# A two-helix minibinder against BamD

The target was the outer membrane protein assembly factor BamD from Zetaproteobacteria: MNSRYFRIICICLALAASAGCADKKNDFLNDAQREYDAAKKEVQHGQYNTAAMSLEHFSSRYPYSKLAIQAELLRIFAAYKGEEEVLAEVLSQRFIDQHPTHVNVDYAKYMLAMSQYKQRASAEKDPTQNIAAIKSFKALIKDHPDSPYAKQAKARLQSLYNTLATHELTVGKFYYSRDRFVAAANRFQQVVQHYQTTPAIEEALYYLASSYDEMDMKKDARQTAQLLQHNYPKSSWSSKADRFIQ

The starting design was a 67-residue minibinder: MSSKEKKKKYKKIQKILRKIISKIAESILDDSDDDDDGDDDDDDAMFAVFEAQEALWEAELELLAIA

Predicted starting complex, target first:
């Protein structure tokens, strides 16, 4: 175990001992605790898929244990770390649906969004997982603005927007290079409508104005160039847009 | 310890744990800006976050028992 987090783990264990006053010597609950602790050991040794399997049906075996809900969270963690992102997504959503007021529901919402985020790389042509991840991060931020996961969610959400905006920009420029100016404008408009906070916005506004100009829509080209120059006066794209103002 | 004092204690513990989670989560994000993921530091950090959320739940159980 890397030592830079060792003190933090020790502090969390000390706080857990202080918070957890449950008598672990009660024989009726020892089996649930032993199974939970064994699964945590599997996780600590990097045996994530083994831990996720061992926690399957834990809540059915121990429905009245204080650990039943916590074991669901451990299974989500193990599935996520074990690169079972579809399973982690399903388990996270189930936790949220069944335990919407749990103190750690923000953790489950974060794991849902991260599970969807990880799937985006394998589905780049299919935006379904990108859209699902965006929705999940936005819900976390909206529902839990003070959550310790909210800052991470905002960073991941911005990264998703950057990726989607760059994709739309690339497709738009492909259409533009083929003199497909209506199709190009529609793609650049997606960046303008949905991805305003991304670096792609400046270039998208320029090519949107240029696409309008190529379609002889001079008023729209001028208005788009003025919007670019007003909002991004230091951009090199704003300088290039001077030709649409006149 | 009075019921009011116990309630204040466990709420303070939860506040500390949320701060710890926030700091660990920032460390993971900074490391993930590289294309390199899955190293031992990220695994330790993710496990530390899990340990902290576990402790949050234990404190919540103590708060519910006071009610």
């Amino acid at each position: 175990m890397n030592s830079r987090y060792f003190r933090i783990i020790c502090i969390c264990l000390a706080l857990a001992a202080s918070a957890g006053c449950a008598d672990k010597k009660n024989d009726f609950l020892n089996d649930a605790q032993r199974e939970y602790d064994a699964a945590k050991k599997e996780v600590q040794h990097g045996q994530y898929n083994t831990a996720a399997m061992s926690l399957e049906h834990f809540s059915s075996r121990y429905p009245y244990s204080k650990l039943a809900i916590q074991a669901e969270l451990l299974r989500i963690f193990a599935a996520y770390k074990g690169e079972e992102e579809v399973l982690a997504e399903v388990l996270s959503q189930r936790f949220i649906d069944q335990h919407p007021t749990h103190v750690n529901v923000d953790y489950a919402k974060y794991m849902l969004a991260m599970s969807q985020y990880k799937q985006r790389a394998s589905a780049e042509k299919d935006p379904t997982q990108n859209i699902a991840a965006i929705k999940s991060f936005k819900a976390l931020i909206k529902d839990h603005p003070d959550s310790p996961y909210a800052k991470q969610a905002k960073a991941r959400l911005q990264s998703l927007y950057n990726t989607l905006a760059t994709h739309e920009l690339t497709v738009g420029k492909f259409y533009y290079s083929r003199d497909r100016f209506v199709a190009a404008a529609n793609r650049f408009q997606q960046v303008v409508q949905h991805y305003q906070t991304t670096p792609a916005i400046e270039e998208a506004l320029y090519y949107l104005a240029s696409s309008y100009d190529e379609m002889d829509m001079k008023k729209d080209a001028r208005q788009t160039a003025q919007l670019l120059q007003h909002n991004y006066p230091k951009s090199s794209w704003s300088s290039k847009a001077d030709r649409f103002i006149q | 310890m009075s019921s009011k004092e116990k309630k204040k204690k466990y709420k303070k513990i939860q506040k500390i744990l949320r701060k710890i989670i926030s700091k660990i989560a920032e460390s993971i994000l900074d490391d993930s800006d590289d294309d390199d993921d899955g190293d031992d530091d990220d695994d330790d950090a993710m496990f530390a976050v899990f340990e902290a959320q576990e402790a949050l739940w234990e404190a919540e159980l103590e708060l519910l028992a006071i009610a």

The binder's two helices, joined by an acidic loop, lay across a mostly helical site. Helix 1 met the target's N-terminal helix and the stretch from Pro148 to Ala155. Helix 2 faced a hydrophobic patch formed by the target's Leu73, Leu74, Phe77 and Tyr107, with Lys40 and Lys81 at its edges.

Nothing here was measured: the structures were modelled, and every effect on binding was judged computationally from the modelled interface. Each trial was compared with the reference, the best design up to that point.

## Hydrophobic contacts and the flank of helix 1

Trial 1 changed leucine 17 to isoleucine and methionine 46 to lysine, and the pair came out far behind in the prediction. Leu17 had rested on the target's Leu15, and Met46 on its Phe77 and Tyr80. The variant could not be placed reliably. A lysine might have been repelled by the target's nearby Lys81, but the two changes could not be separated.

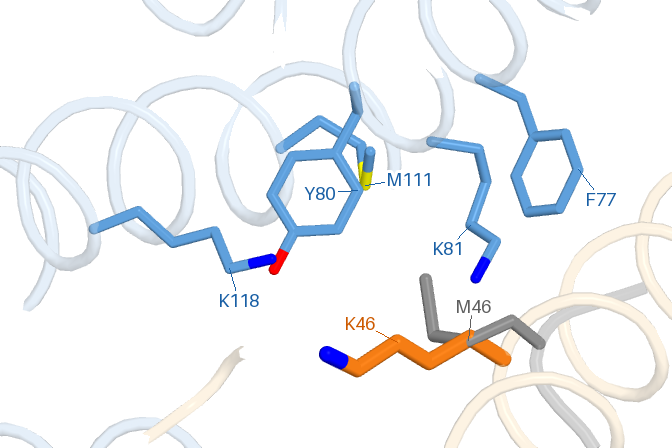
Methionine 46 to lysine near the target's Phe77, Tyr80 and Lys81, with the old side chain gray, the new one orange and target residues blue. In every panel, a dashed line is a polar contact in that particular model; the text counts only contacts that most of the models share.

In trial 2, phenylalanine 50 to leucine was predicted to diminish binding sharply. The ring had spanned the target's Leu73, Leu74, Phe77 and Tyr107, and without it no dependable pose emerged. Leucine, though hydrophobic, was probably too small to fill this patch.

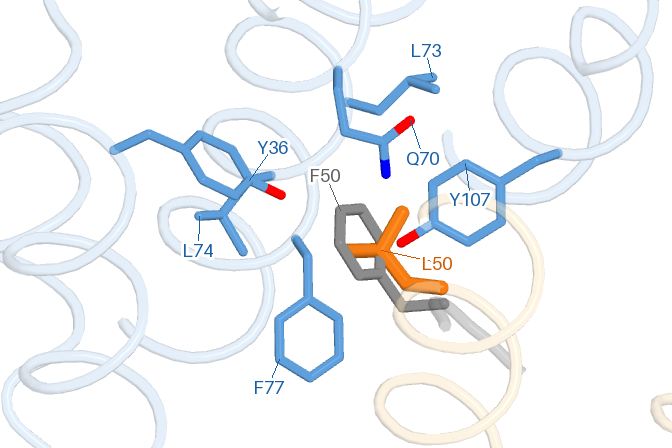
Phenylalanine 50 to leucine among the target's Leu73, Leu74, Phe77 and Tyr107.

Glutamine 14 to threonine, in trial 3, was predicted to be highly deleterious. Gln14 had only grazed the target's Val103, so its contacts did not explain why the binder's placement became uncertain. Threonine's weaker preference for helices may have contributed.

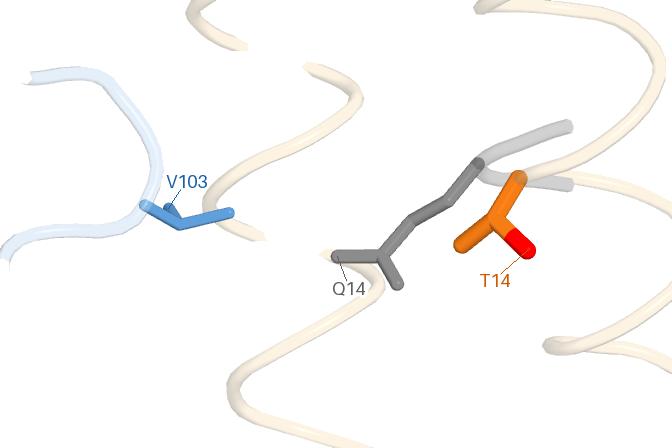
Glutamine 14 to threonine beside the target's Val103.

## Charged and packed positions along both helices

Trial 4 combined aspartate 43 to glutamate with glutamate 54 to histidine, and predicted binding was greatly reduced. Glu43 touched the target's Lys81 but lacked the salt bridge Asp43 had made. His54 hydrogen-bonded to the target's Gln70, giving up Glu54's hydrogen bond to Tyr36 and salt bridge to Lys40. The binder shifted, and helix 1 lost contacts with the target's Tyr5, Ile8 and Ala19. Losing both salt bridges was a plausible cause.

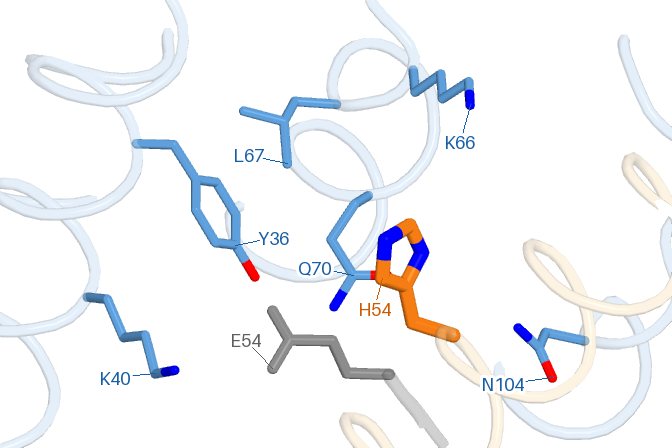
Glutamate 54 to histidine near the target's Tyr36, Lys40 and Gln70.

Trial 5, isoleucine 21 to leucine with glutamate 26 to aspartate, was predicted to impair binding severely. Ile21 had nestled against the target's Pro148 and Tyr149, while Glu26 paired with its Lys151. The variant had no trustworthy pose. Either the altered branching or the shorter acid could have spoiled the fit.

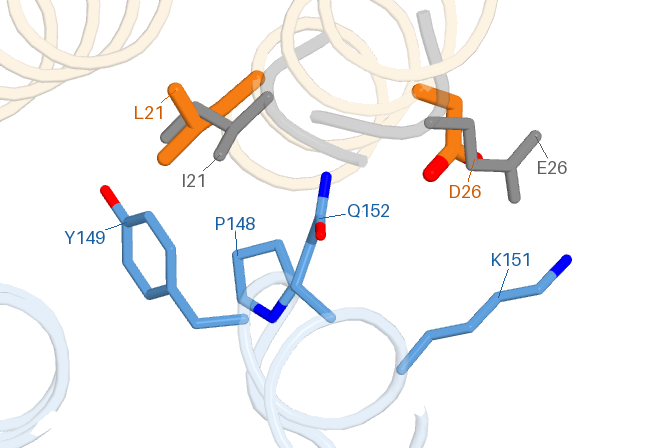
Isoleucine 21 to leucine and glutamate 26 to aspartate, overlaid on the earlier pose by the target's Pro148, Tyr149 and Lys151.

With alanine 55 to isoleucine in trial 6, predicted binding was strongly reduced. The larger side chain kept the contact with the target's Ala16 and reached Cys12 too, but the binder's Arg18, Met46 and Val49 lost contact with the target's Pro148, Tyr80 and Tyr107, respectively. The added bulk may have wedged the surfaces apart.

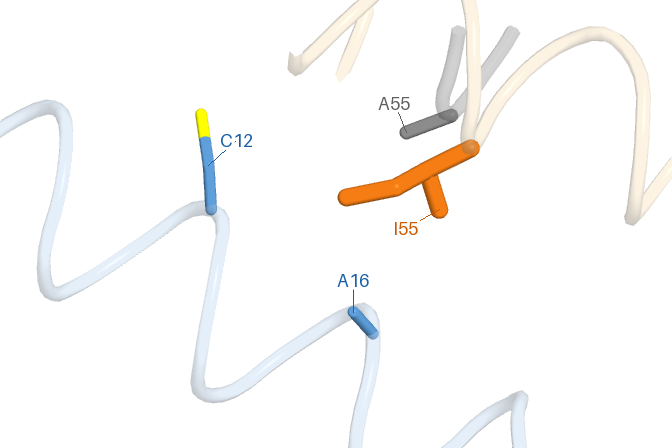
Alanine 55 to isoleucine against the target's Cys12 and Ala16.

Trial 7 changed glutamine 53 to methionine, which was predicted to be neutral. The side-chain hydrogen bond to the target's Asn104 disappeared, while the backbone bond and the packing against Asn104 and Tyr107 survived. Elsewhere, some binder contacts with the target's Phe77 and Tyr80 lapsed, and a hydrogen bond to its Tyr48 formed. The starting design remained the reference.

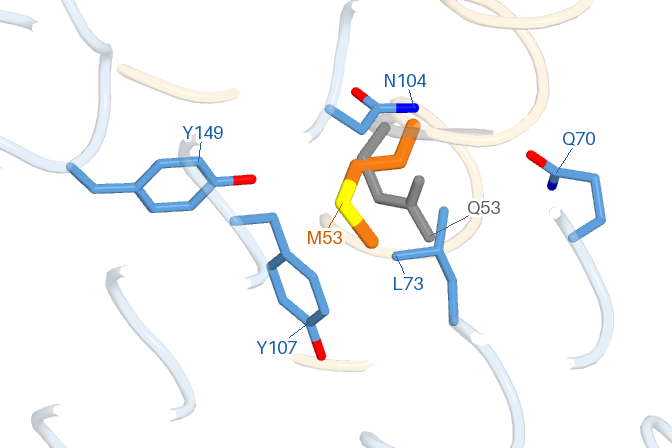
Glutamine 53 to methionine beside the target's Asn104 and Tyr107.

In trial 8, isoleucine 20 to valine and isoleucine 24 to methionine together came out well behind in the prediction. Ile24 had leaned on the target's Ile8, and Ile20 had brushed Ile8, Ile11, Cys12 and Leu15. No reliable pose was found, perhaps because this hydrophobic seam depended on side-chain shape.

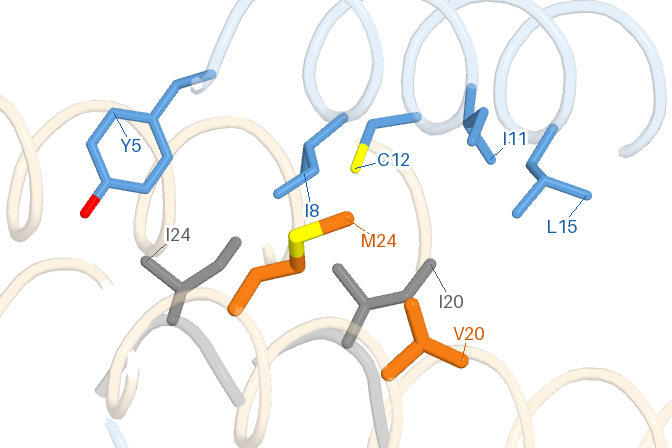
Isoleucine 20 to valine and isoleucine 24 to methionine, overlaid on the earlier pose along the target's Ile8, Ile11, Cys12 and Leu15.

## The two ends of helix 2

Trial 9 changed glutamate 60 to glutamine and was predicted to improve binding. Both side chains lay against the target's Val103, and the binder's Leu29 picked up a distant contact with the target's Arg156. An uncharged amide probably suited the nonpolar valine better than a carboxylate did. This variant became the reference.

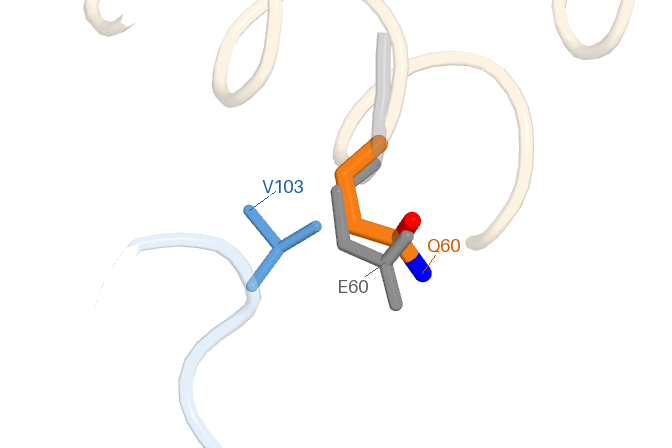
Glutamate 60 to glutamine against the target's Val103.

Alanine 25 to glycine with aspartate 43 to asparagine, in trial 10, was predicted to be strongly deleterious. Ala25 had touched the target's Gln152, and Asp43 had bonded to its Tyr48 and Lys81. The variant's position could not be established. Glycine may have loosened helix 1, and asparagine could not form the salt bridge; either might have been responsible.

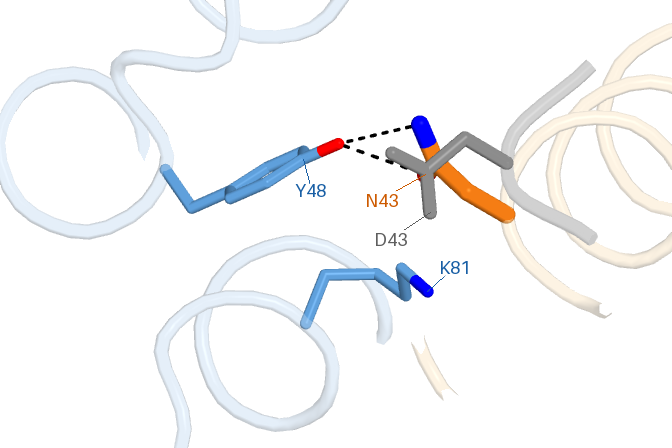
Aspartate 43 to asparagine near the target's Tyr48 and Lys81.

Trial 11 paired methionine 46 to glutamate with phenylalanine 47 to tryptophan, and came out ahead in the prediction. Glu46 gave up the target's Tyr80 but stayed on Phe77 and formed a salt bridge with Lys81. Trp47 retained the phenylalanine's contacts with the target's Lys40, Val43, Gln44 and Phe77, and extended to Leu74. Helix 1 lost some packing at the target's Gln152 and Arg156. Better charge pairing and wider ring coverage could each have helped, and both changes were carried into the new reference.

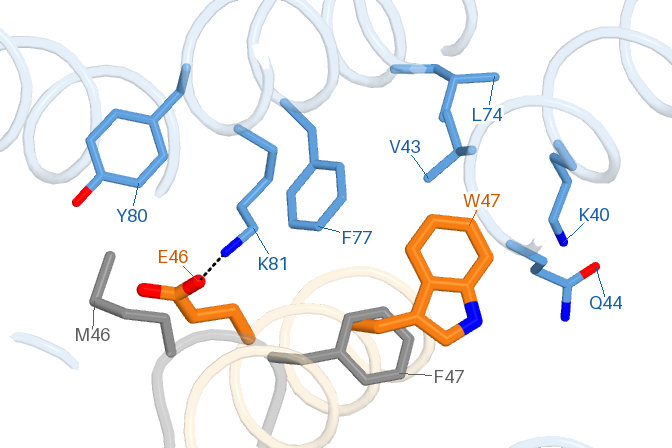
Methionine 46 to glutamate and phenylalanine 47 to tryptophan among the target's Val43, Leu74, Phe77 and Lys81.

## Around the target's Tyr107 and Pro148

Predicted binding was essentially unchanged in trial 12, by arginine 18 to glutamine with valine 49 to isoleucine. Gln18 only skimmed the target's Pro148, where Arg18 had packed, and Ile49 met the target's Tyr107 and Tyr149 as valine had. Neither change was retained.

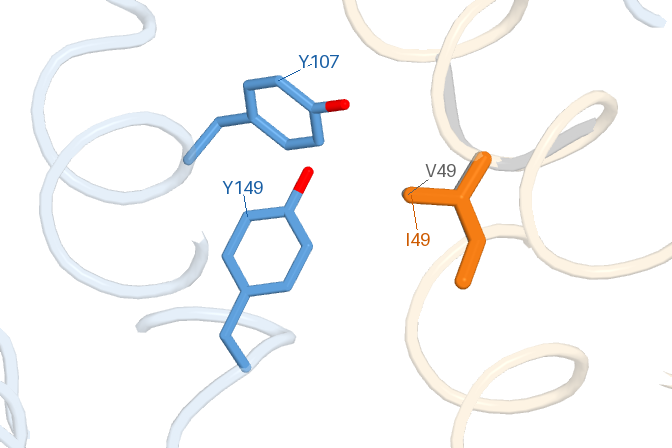
Valine 49 to isoleucine by the target's Tyr107 and Tyr149.

Trial 13, lysine 12 to aspartate with glutamine 14 to lysine, was predicted to diminish binding. Position 12 had no lasting target contact in either form, but Lys14 settled on the target's Pro148 in a shifted pose. The binder's Leu17 left the target's Leu15 for Pro148 and Tyr149, and its Tyr10 lost the target's Ala19. The new seating of helix 1 appeared less favorable, though neither change could be singled out.

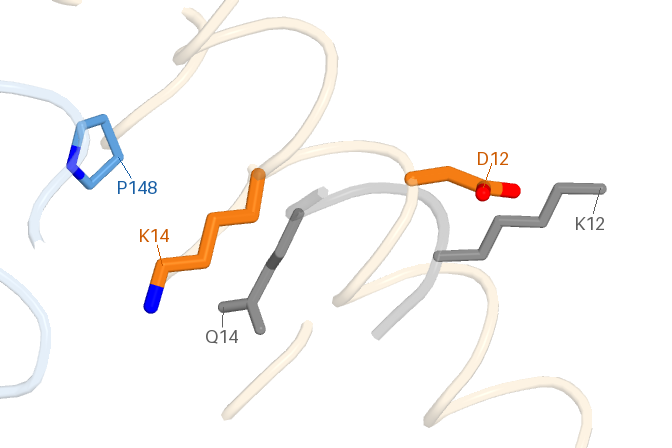
Lysine 12 to aspartate and glutamine 14 to lysine, with the old binder overlaid on the new pose near the target's Pro148.

In trial 14, glutamine 53 to alanine was predicted to be neutral and was not kept. Only the backbone hydrogen bond to the target's Asn104 remained. Together with the methionine result, this suggested that the glutamine side chain contributed little.

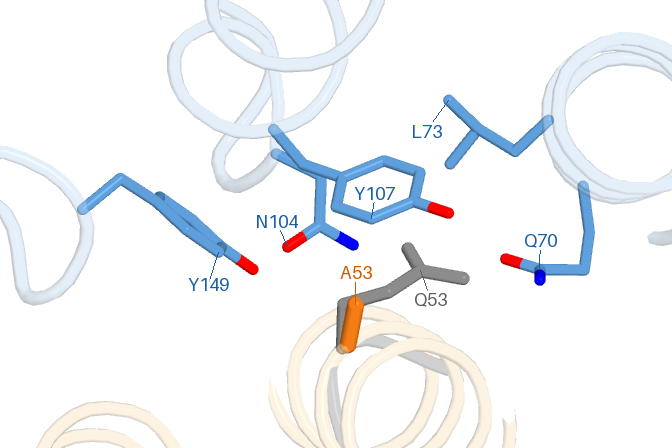
Glutamine 53 to alanine beside the target's Asn104 and Tyr107.

Trial 15 combined glycine 38 to lysine with valine 49 to isoleucine, leaving predicted binding about the same. Gly38, in the loop, had made no persistent contact, whereas Lys38 approached the like-charged Lys81 of the target, apparently at little cost. Ile49 again matched valine's contacts. The reference stood.

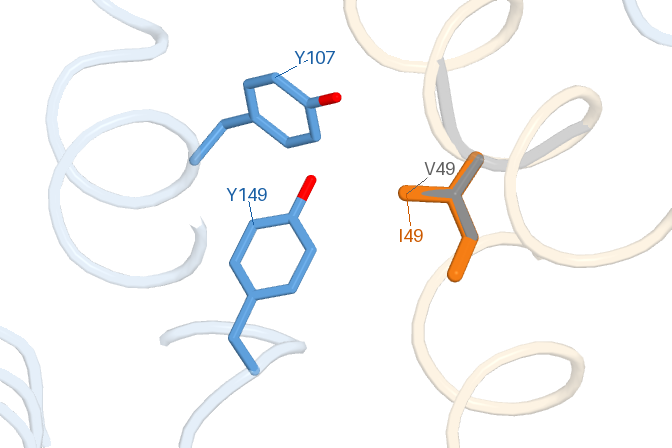
Valine 49 to isoleucine next to the target's Tyr107 and Tyr149.

Trial 16 changed isoleucine 20 to glutamine and glutamine 53 to glutamate, and was predicted to impair binding heavily. Gln20 lost the light hydrophobic contacts of Ile20. Glu53 left the target's Asn104 and Tyr107 altogether, just brushing Gln152. As the binder shifted, helix 1 lost its hold on the target's Ile8, Leu15 and Ala19. A polar group in that seam, or a new charge at position 53, could have driven the move.

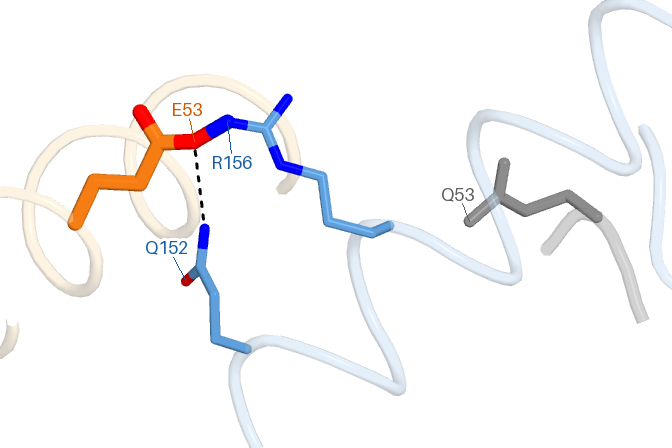
Glutamine 53 to glutamate, with the old binder overlaid on the new pose near the target's Gln152 and Arg156.

## The resulting interface

The best design came from trial 11. Carrying Glu46, Trp47 and Gln60, it had a confidently modelled interface and came out ahead of the start in the prediction.

Its sequence was: MSSKEKKKKYKKIQKILRKIISKIAESILDDSDDDDDGDDDDDDAEWAVFEAQEALWEAQLELLAIA

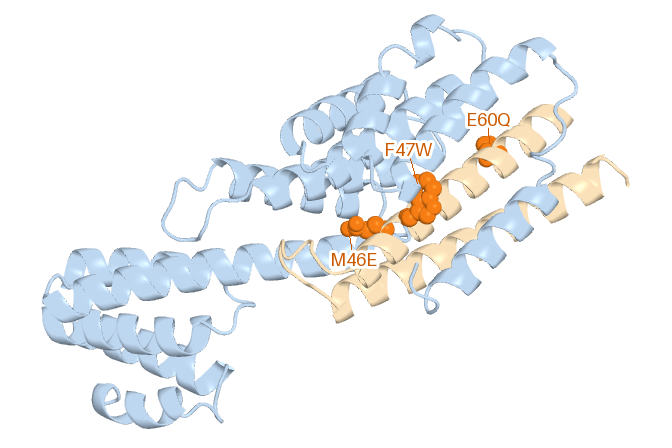
The final complex, with the target pale blue, the binder pale orange and the side chains that differ from the start as orange spheres.

The predictions favored an aromatic center on binder helix 2, with Phe50 covering the target's Leu73, Leu74, Phe77 and Tyr107, and Trp47 alongside. Around it they favored acids at binder positions 43, 46 and 54, facing the target's Lys81 and Lys40. Apart from Phe50, that evidence came from paired changes. Single changes supported a small residue at binder position 55 and glutamine over glutamate at 60. Position 53 accepted methionine or alanine, and position 49 appeared to accept isoleucine.

On helix 1, the predictions favored keeping Leu17, Ile20, Ile21 and Ile24 against the target's hydrophobic surfaces and Glu26 by its Lys151, although these too were changed only in pairs. They argued against shrinking the binder's Phe50, adding bulk at 55, placing threonine at 14 or giving up the salt bridges to the target's lysines.